User: How does a binder grip a site made mostly of loops, crowded with arginines, yet dotted with acidic and hydrophobic side chains? The target is a DUF4326 domain-containing protein from Pseudomonadota, and the binder is a nanobody.

Target: MNEPTTPFRVQLRRTKGWRMPPNTVKVDRSTRWGNPHPLDAYPREWPVDERRQRAQADFRADLEAGRLDFTAADVRRELWGKNLACWCPLPKPGESDDCHAAVLLEIAGSAGSDLAPQAQKRPDSQDRTTDQ

Starting nanobody: QVKLQQSGGGLVQPGGSLRLSCAASESIFGGYVMGWYRQAPGNQRELVATIDSDDIIDYADSVKGRFTISRDNAKNTVYLQMNNLEPGDTAVYYCNLEVYLGRGRSKKYWGQGTQVTVSS

Backbone model:
């Protein structure tokens, strides 16, 4: 039996031939899950990284305050066990992911509020945590 | 209704350069993606390069390292600098704008197209 893998963040690409990995859901602005805070809404003198971090923080605040068209419960129910795809660059090793998808991954995998899903993963996961 | 006005293009020898411009008729508030597609006769329209309202850029593999997309928010304009042009770059280039309207909705706009011809 394959062990479930931990859901991860996928970077969407528009290039010809790129394909979405299996068990992956888009969470960009073309879906209900999108971050409504574009970087252009923040002072242009701020570094891009700072604007991304602030946009992520504002997304989290909206979710916590009930200002989005979905709730943390919706996230846990619909996105549990799924990889999440957005256009944002992936973080470098050792760095935090400034994408709102990282907030969604965190919420979907959390045990918060008794809504934690059963810990079962994708049926065709190819990884085991042991390198044998 | 947003209109996209393209300029630039023309005939150039292999190895040459051109710069394309696409100006939106009004400021776009909220999230969007803007960029260039191209279509050679008998072929499907294909992506060349995009830049979005978060400055996330994507290029077709065939143009990486040769083309550079940029935007000027004050002018609602995107630019495509095309260097080291090859005959395979010959096509009509179309500017595209997709504006995100929220709740998974979007609206797309296209420019009129501009011809780029790379010929010795």
């Amino acid at each position: 039996m394959n062990e479930p893998t931990t859901p991860f963040r996928v970077q969407l690409r528009r290039t010809k031939g790129w394909r979405m990995p299996p068990n992956t859901v888009k969470v960009d602005r073309s879906t209900r899950w999108g971050n409504p805070h574009p970087l252009d809404a923040y002072p242009r003198e701020w570094p891009v990284d700072e604007r991304r971090q602030r946009a992520q923080a504002d997304f989290r605040a909206d979710l916590e305050a009930g200002r989005l068209d979905f709730t943390a419960a919706d996230v846990r129910r619909e996105l549990w066990g799924k990889n999440l795809a957005c256009w944002c660059p992936l973080p470098k090793p050792g760095e935090s992911d400034d994408c709102h998808a990282a907030v969604l991954l965190e919420i979907a995998g959390s045990a918060g509020s008794d809504l934690a899903p059963q810990a079962q993963k994708r049926p065709d996961s190819q990884d085991r945590t042991t390198d044998q | 209704q947003v209109k996209l006005q393209q300029s630039g293009g023309g005939l150039v020898q292999p190895g040459g350069s051109l710069r394309l411009s696409c100006a939106a008729s009004e400021s776009i508030f909220g999230g969007y993606v803007m960029g260039w597609y191209r279509q050679a006769p008998g072929n499907q329209r294909e992506l060349v390069a995009t830049i979005d309202s978060d400055d996330i850029i994507d290029y077709a593999d065939s143009v990486k390292g040769r083309f550079t997309i940029s935007r000027d928010n004050a002018k609602n304009t995107v630019y495509l600098q095309m260097n080291n042009l090859e005959p395979g770059d010959t096509a009509v280039y179309y500017c595209n704008l997709e504006v995100y309207l929220g709740r998974g909705r979007s609206k797309k706009y296209w420019g009129q197209g501009t011809q780029v011809t790379v010929s010795s």

Reply: It has to pair those charges and cover nonpolar surface well enough to repay the cost of displacing water. All structures and outcomes here are computed, not measured. Numbering runs sequentially along each chain, without an antibody scheme. Each variant is made from, and compared with, the best so far: the working design.

User: Binder I56, in CDR2, rests against target W87, C88 and P89. Will I to W at position 56 let the binder engage more strongly?

Reply: No, far less strongly, by prediction, and no reliable binding pose emerges. The indole may be too bulky for this patch.

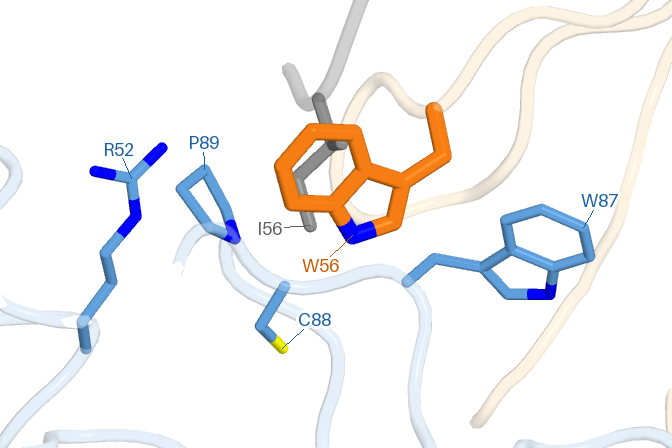
I to W at position 56 near target R52, W87, C88 and P89, with the old side chain gray, the new one orange and target residues blue. These views use one predicted model apiece and draw its polar contacts as dashes; a bond that most other predictions lack is treated as absent in the text.

User: Binder Y32, in CDR1, grazes target D40. Evaluate Y to F at position 32.

Reply: It probably outperforms the working design, so F32 carries forward. The ring still only grazes D40, and the contacts don't explain the predicted gain.

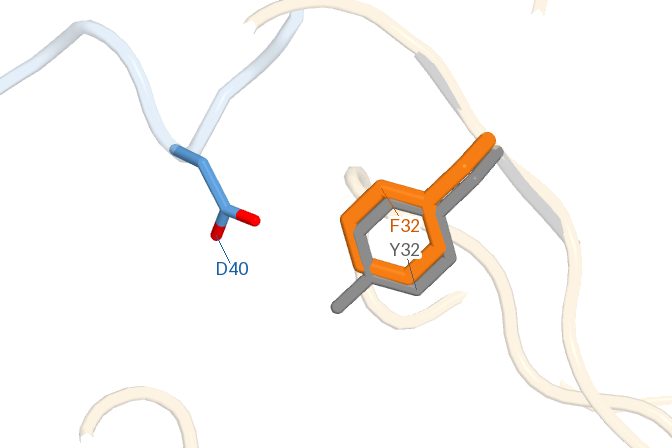
Y to F at position 32 near target D40.

User: In CDR3, Y100 lies against target R29 and S30, while G104 skims target R29 through R32. Are Y to K at position 100 and G to L at position 104 expected to increase affinity?

Reply: No; a large decrease is expected, with no dependable pose. Lysine may be repelled by the target's arginines, or leucine may crowd the loop.

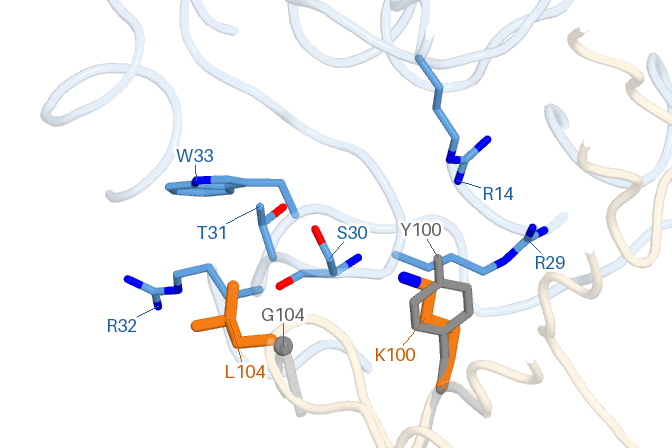
Y to K at position 100 and G to L at position 104, overlaid on the earlier pose near target R29 through W33.

User: In CDR2, T50 hydrogen-bonds to target R14, and S53 shares a backbone hydrogen bond with target D40. With T to D at position 50 and S to N at position 53, does the variant bind more tightly?

Reply: No, much less tightly, as modelled. Its placement is uncertain, and neither replacement can be singled out. An acid near an arginine apparently guarantees nothing.

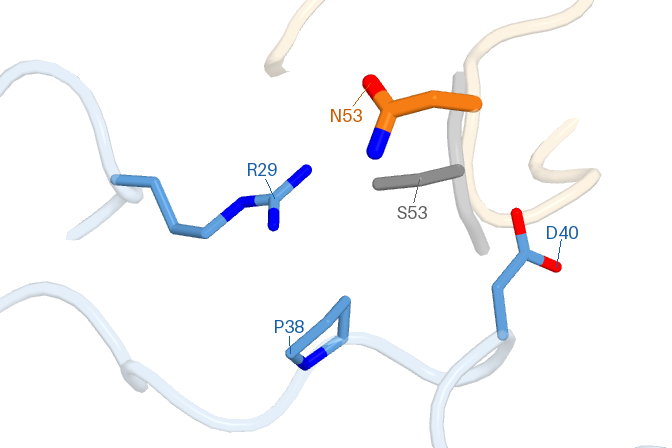
S to N at position 53 near target R29, P38 and D40.

User: Binder D58, in CDR2, forms a salt bridge with target R13, leans on R14 and hydrogen-bonds to its backbone. Does D to M at position 58 make a stronger or weaker binder?

Reply: Far weaker, in the prediction, with no convincing pose. Methionine presumably cannot replace the carboxylate's charge pairing and hydrogen bonding.

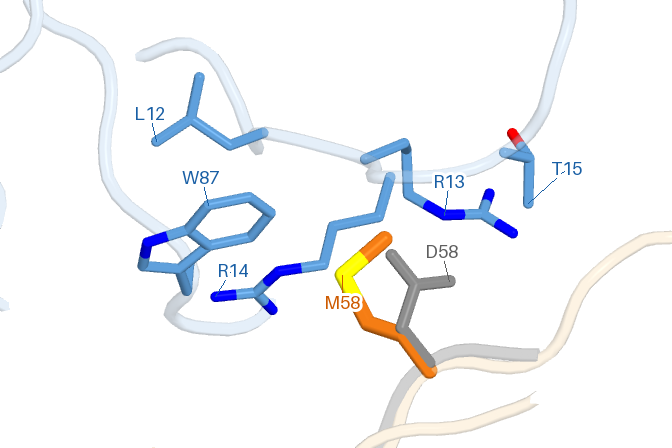
D to M at position 58, overlaid on the earlier pose near target R13, R14 and T15.

User: Binder S53 has that backbone bond to target D40, and Y59, in CDR2, brushes target T15. Do S to D at position 53 and Y to E at position 59 affect binding at all?

Reply: Yes, they are predicted to weaken it greatly, leaving the pose unresolved. Aspartate may repel target D40, though losing the tyrosine could also matter.

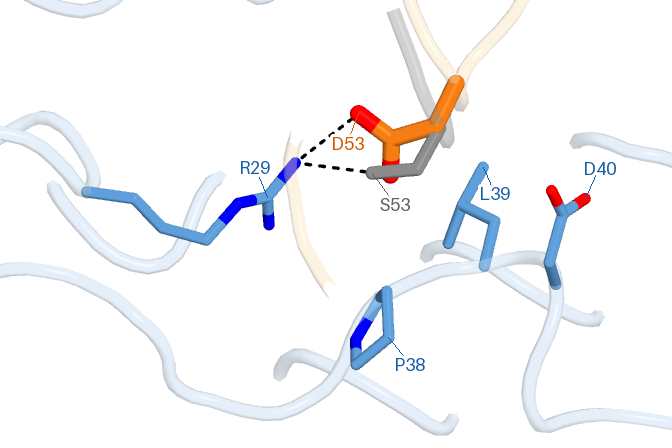
S to D at position 53 near target R29, P38, L39 and D40.

User: Binder F29, in CDR1, has no steady target contact, while D58 holds target R13 and R14. Will F to R at position 29 and D to E at position 58 let it engage more strongly?

Reply: Yes, more strongly, by prediction, and both carry forward. E58 forms salt bridges with both target R13 and R14, keeps the backbone bond and also contacts T15, although binder T50 loses its hydrogen bond to R14. The binder's new R29 makes no lasting contact. Glutamate's extra reach plausibly helps, but this pair alone cannot assign credit.

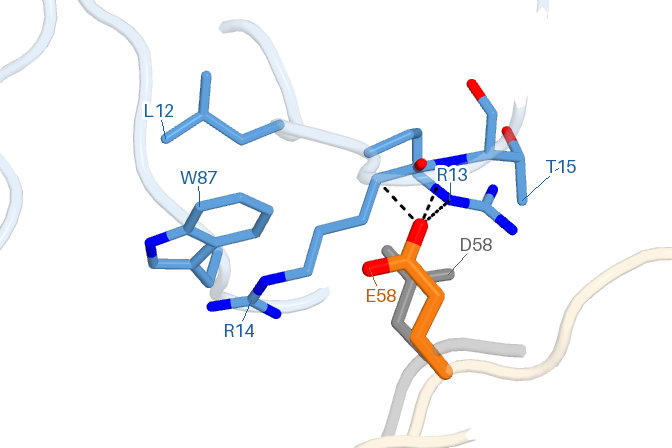
D to E at position 58 near target R13, R14 and T15.

User: Binder S53 now only brushes target R29, P38, L39 and D40. Evaluate S to G at position 53.

Reply: It probably underperforms the working design by a wide margin. G53 grazes only D40, and binder R103 loses its salt bridge with target D69. Glycine's flexibility may loosen CDR2 and shift the wider interface.

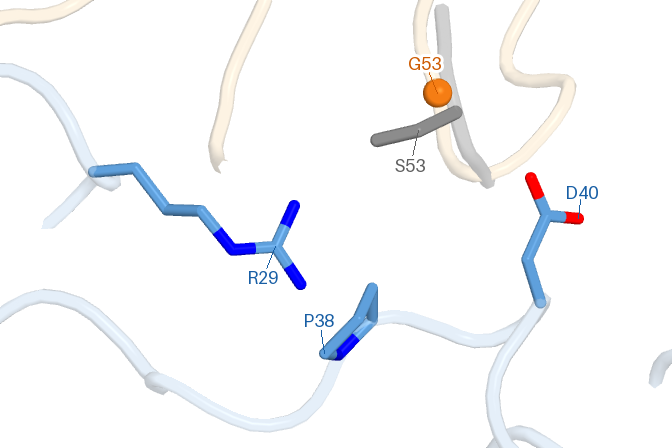
S to G at position 53 near target R29, P38 and D40.

User: Binder I56 currently sits against target W87 and P89. Is I to H at position 56 expected to increase affinity?

Reply: No; a steep decrease is expected, without a trustworthy pose. Together with tryptophan, this suggests the patch prefers a branched aliphatic side chain to a flat ring.

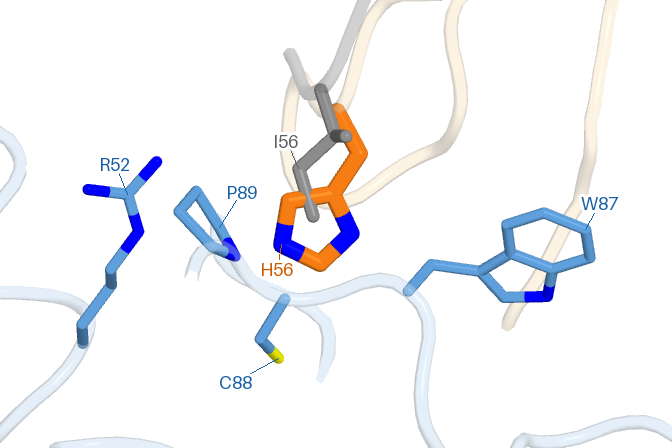
I to H at position 56 near target W87, C88 and P89.

User: Binder G31, in CDR1, skims target R29 and P38, and S53 lightly touches those plus L39 and D40. With G to L at position 31 and S to R at position 53, does the variant bind more tightly?

Reply: No, far less tightly, as computed. L31 packs against target R29 and P38, and R53 contacts P38 and forms a salt bridge with D40. However, binder framework R71 loses its own bridge to D40, so the new arginine may simply displace an existing partner.

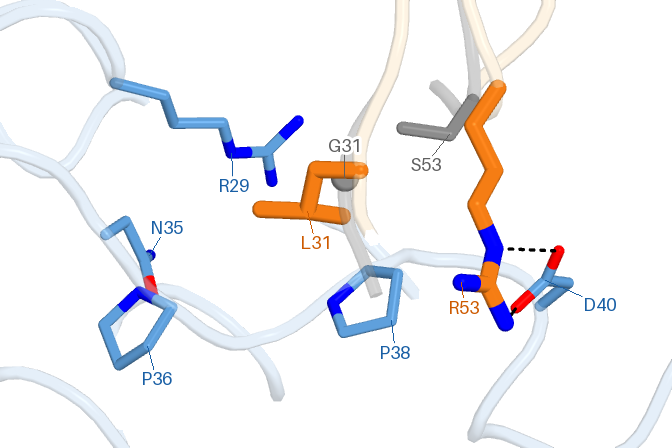
G to L at position 31 and S to R at position 53 near target R29, P38 and D40.

User: Binder D54, in CDR2, forms a salt bridge with target R29, rests on L39 and hydrogen-bonds to its backbone. Binder G104 skims target R29 through R32. Do D to I at position 54 and G to H at position 104 make a stronger or weaker binder?

Reply: Much weaker, by prediction, with no reliable placement. Isoleucine cannot make either polar interaction, a likely cost, though histidine may contribute.

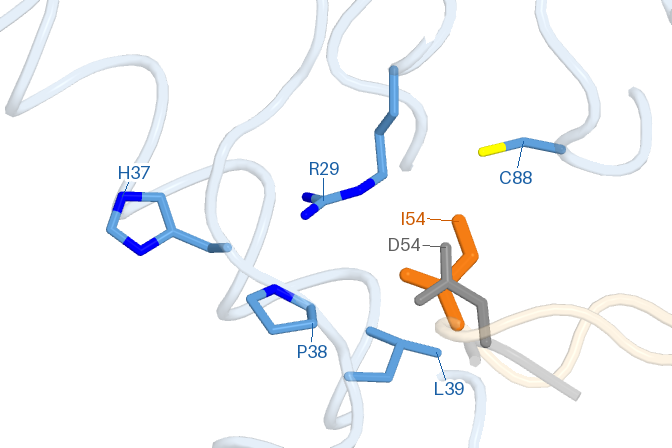
D to I at position 54 near target R29, P38 and L39.

User: Binder G30, in CDR1, grazes target P38, while D54 holds target R29 and L39. Do G to S at position 30 and D to Q at position 54 do anything to binding?

Reply: Yes, they sharply weaken predicted binding, and the pose becomes uncertain. Glutamine is polar but, like isoleucine, uncharged. That points to a need for the acid, although neither variant isolates position 54.

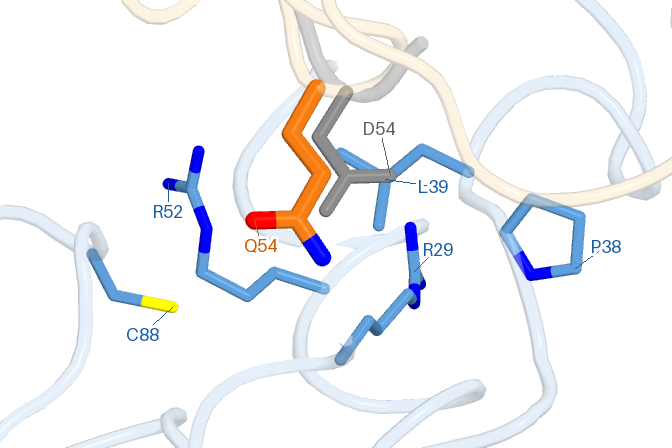
D to Q at position 54 near target R29, L39 and R52.

User: Binder S53 brushes target R29 and P38 through D40, and I56 covers target W87 and P89. Will S to G at position 53 and I to S at position 56 let it engage more strongly?

Reply: No, much less strongly, as modelled, and no clear pose remains. G53 alone is already costly but retains a pose, so a small polar residue at 56 probably sacrifices useful packing too.

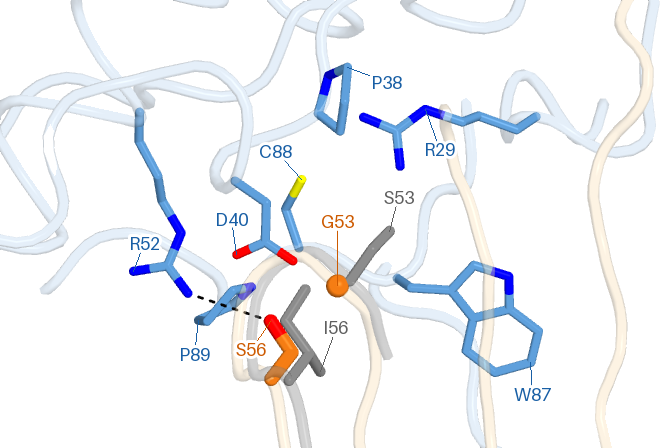
S to G at position 53 and I to S at position 56 near target D40, W87 and P89.

User: Binder E58 bridges target R13 and R14 and touches T15. Evaluate E to D at position 58.

Reply: It probably falls far short of the working design. Aspartate keeps the R13 bridge and the R14 backbone bond but loses the R14 bridge and T15 contact. Since binder R29 stays, this isolates the benefit of glutamate, likely its extra methylene of reach.

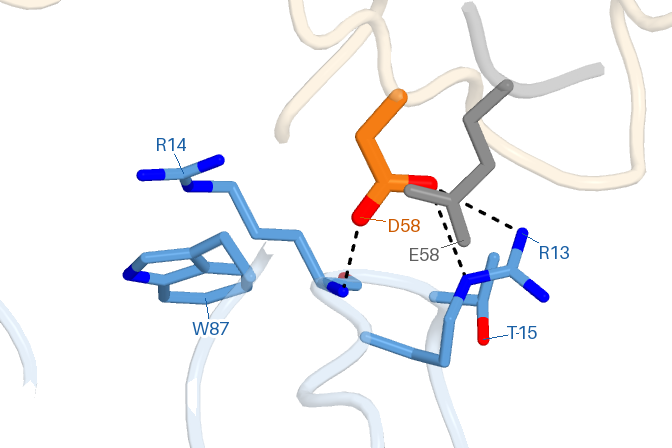
E to D at position 58 near target R13, R14 and T15.

User: Neither binder D55, in CDR2, nor L101, in CDR3, steadily contacts the target. Are D to E at position 55 and L to E at position 101 expected to increase affinity?

Reply: Yes, an increase is expected, and both are kept. E55 reaches target R51 for a salt bridge, despite approaching the like-charged D40, and binder S53 gains a backbone hydrogen bond with target L39. E101 finds no steady partner. The new bridge may outweigh the repulsion, but the replacements' contributions cannot be separated.

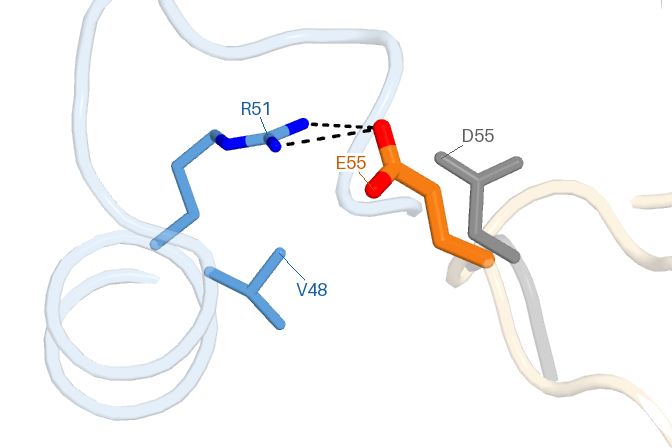
D to E at position 55 near target V48 and R51.

User: Which design is best overall, and what does this target want?

Reply: The best carries F to R at position 29, Y to F at 32, D to E at 55 and 58, and L to E at 101. It is predicted to bind far better than the start, with a confidently modelled interface.

Final nanobody: QVKLQQSGGGLVQPGGSLRLSCAASESIRGGFVMGWYRQAPGNQRELVATIDSDEIIEYADSVKGRFTISRDNAKNTVYLQMNNLEPGDTAVYYCNLEVYEGRGRSKKYWGQGTQVTVSS

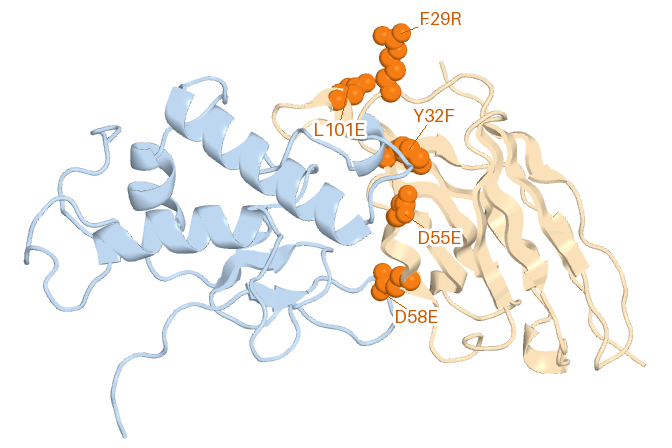
The final complex, with the target pale blue, the binder pale orange and side chains that differ from the start as orange spheres.

The predictions favor an acidic CDR2 that reaches the target's arginines: binder D54 for target R29, E55 for R51, and especially E58 for R13 and R14, with the R14 salt bridge persisting in the final model. Among these acids, they favor isoleucine at 56 against target W87, C88 and P89, and serine at 53, whose backbone bonds to target L39 and D40. Around that core, binder L47 packs against target R14 and T15, Y100 covers target R29 and S30, and binder R71 and R103 pair with target D40 and D69, respectively.

They disfavor tryptophan or histidine at 56, glycine at 53, and a shorter or uncharged side chain at 58. Paired replacements also caution, less conclusively, against removing the acid at 54 or the ring at 100, shrinking 56, and enlarging 53 or 104.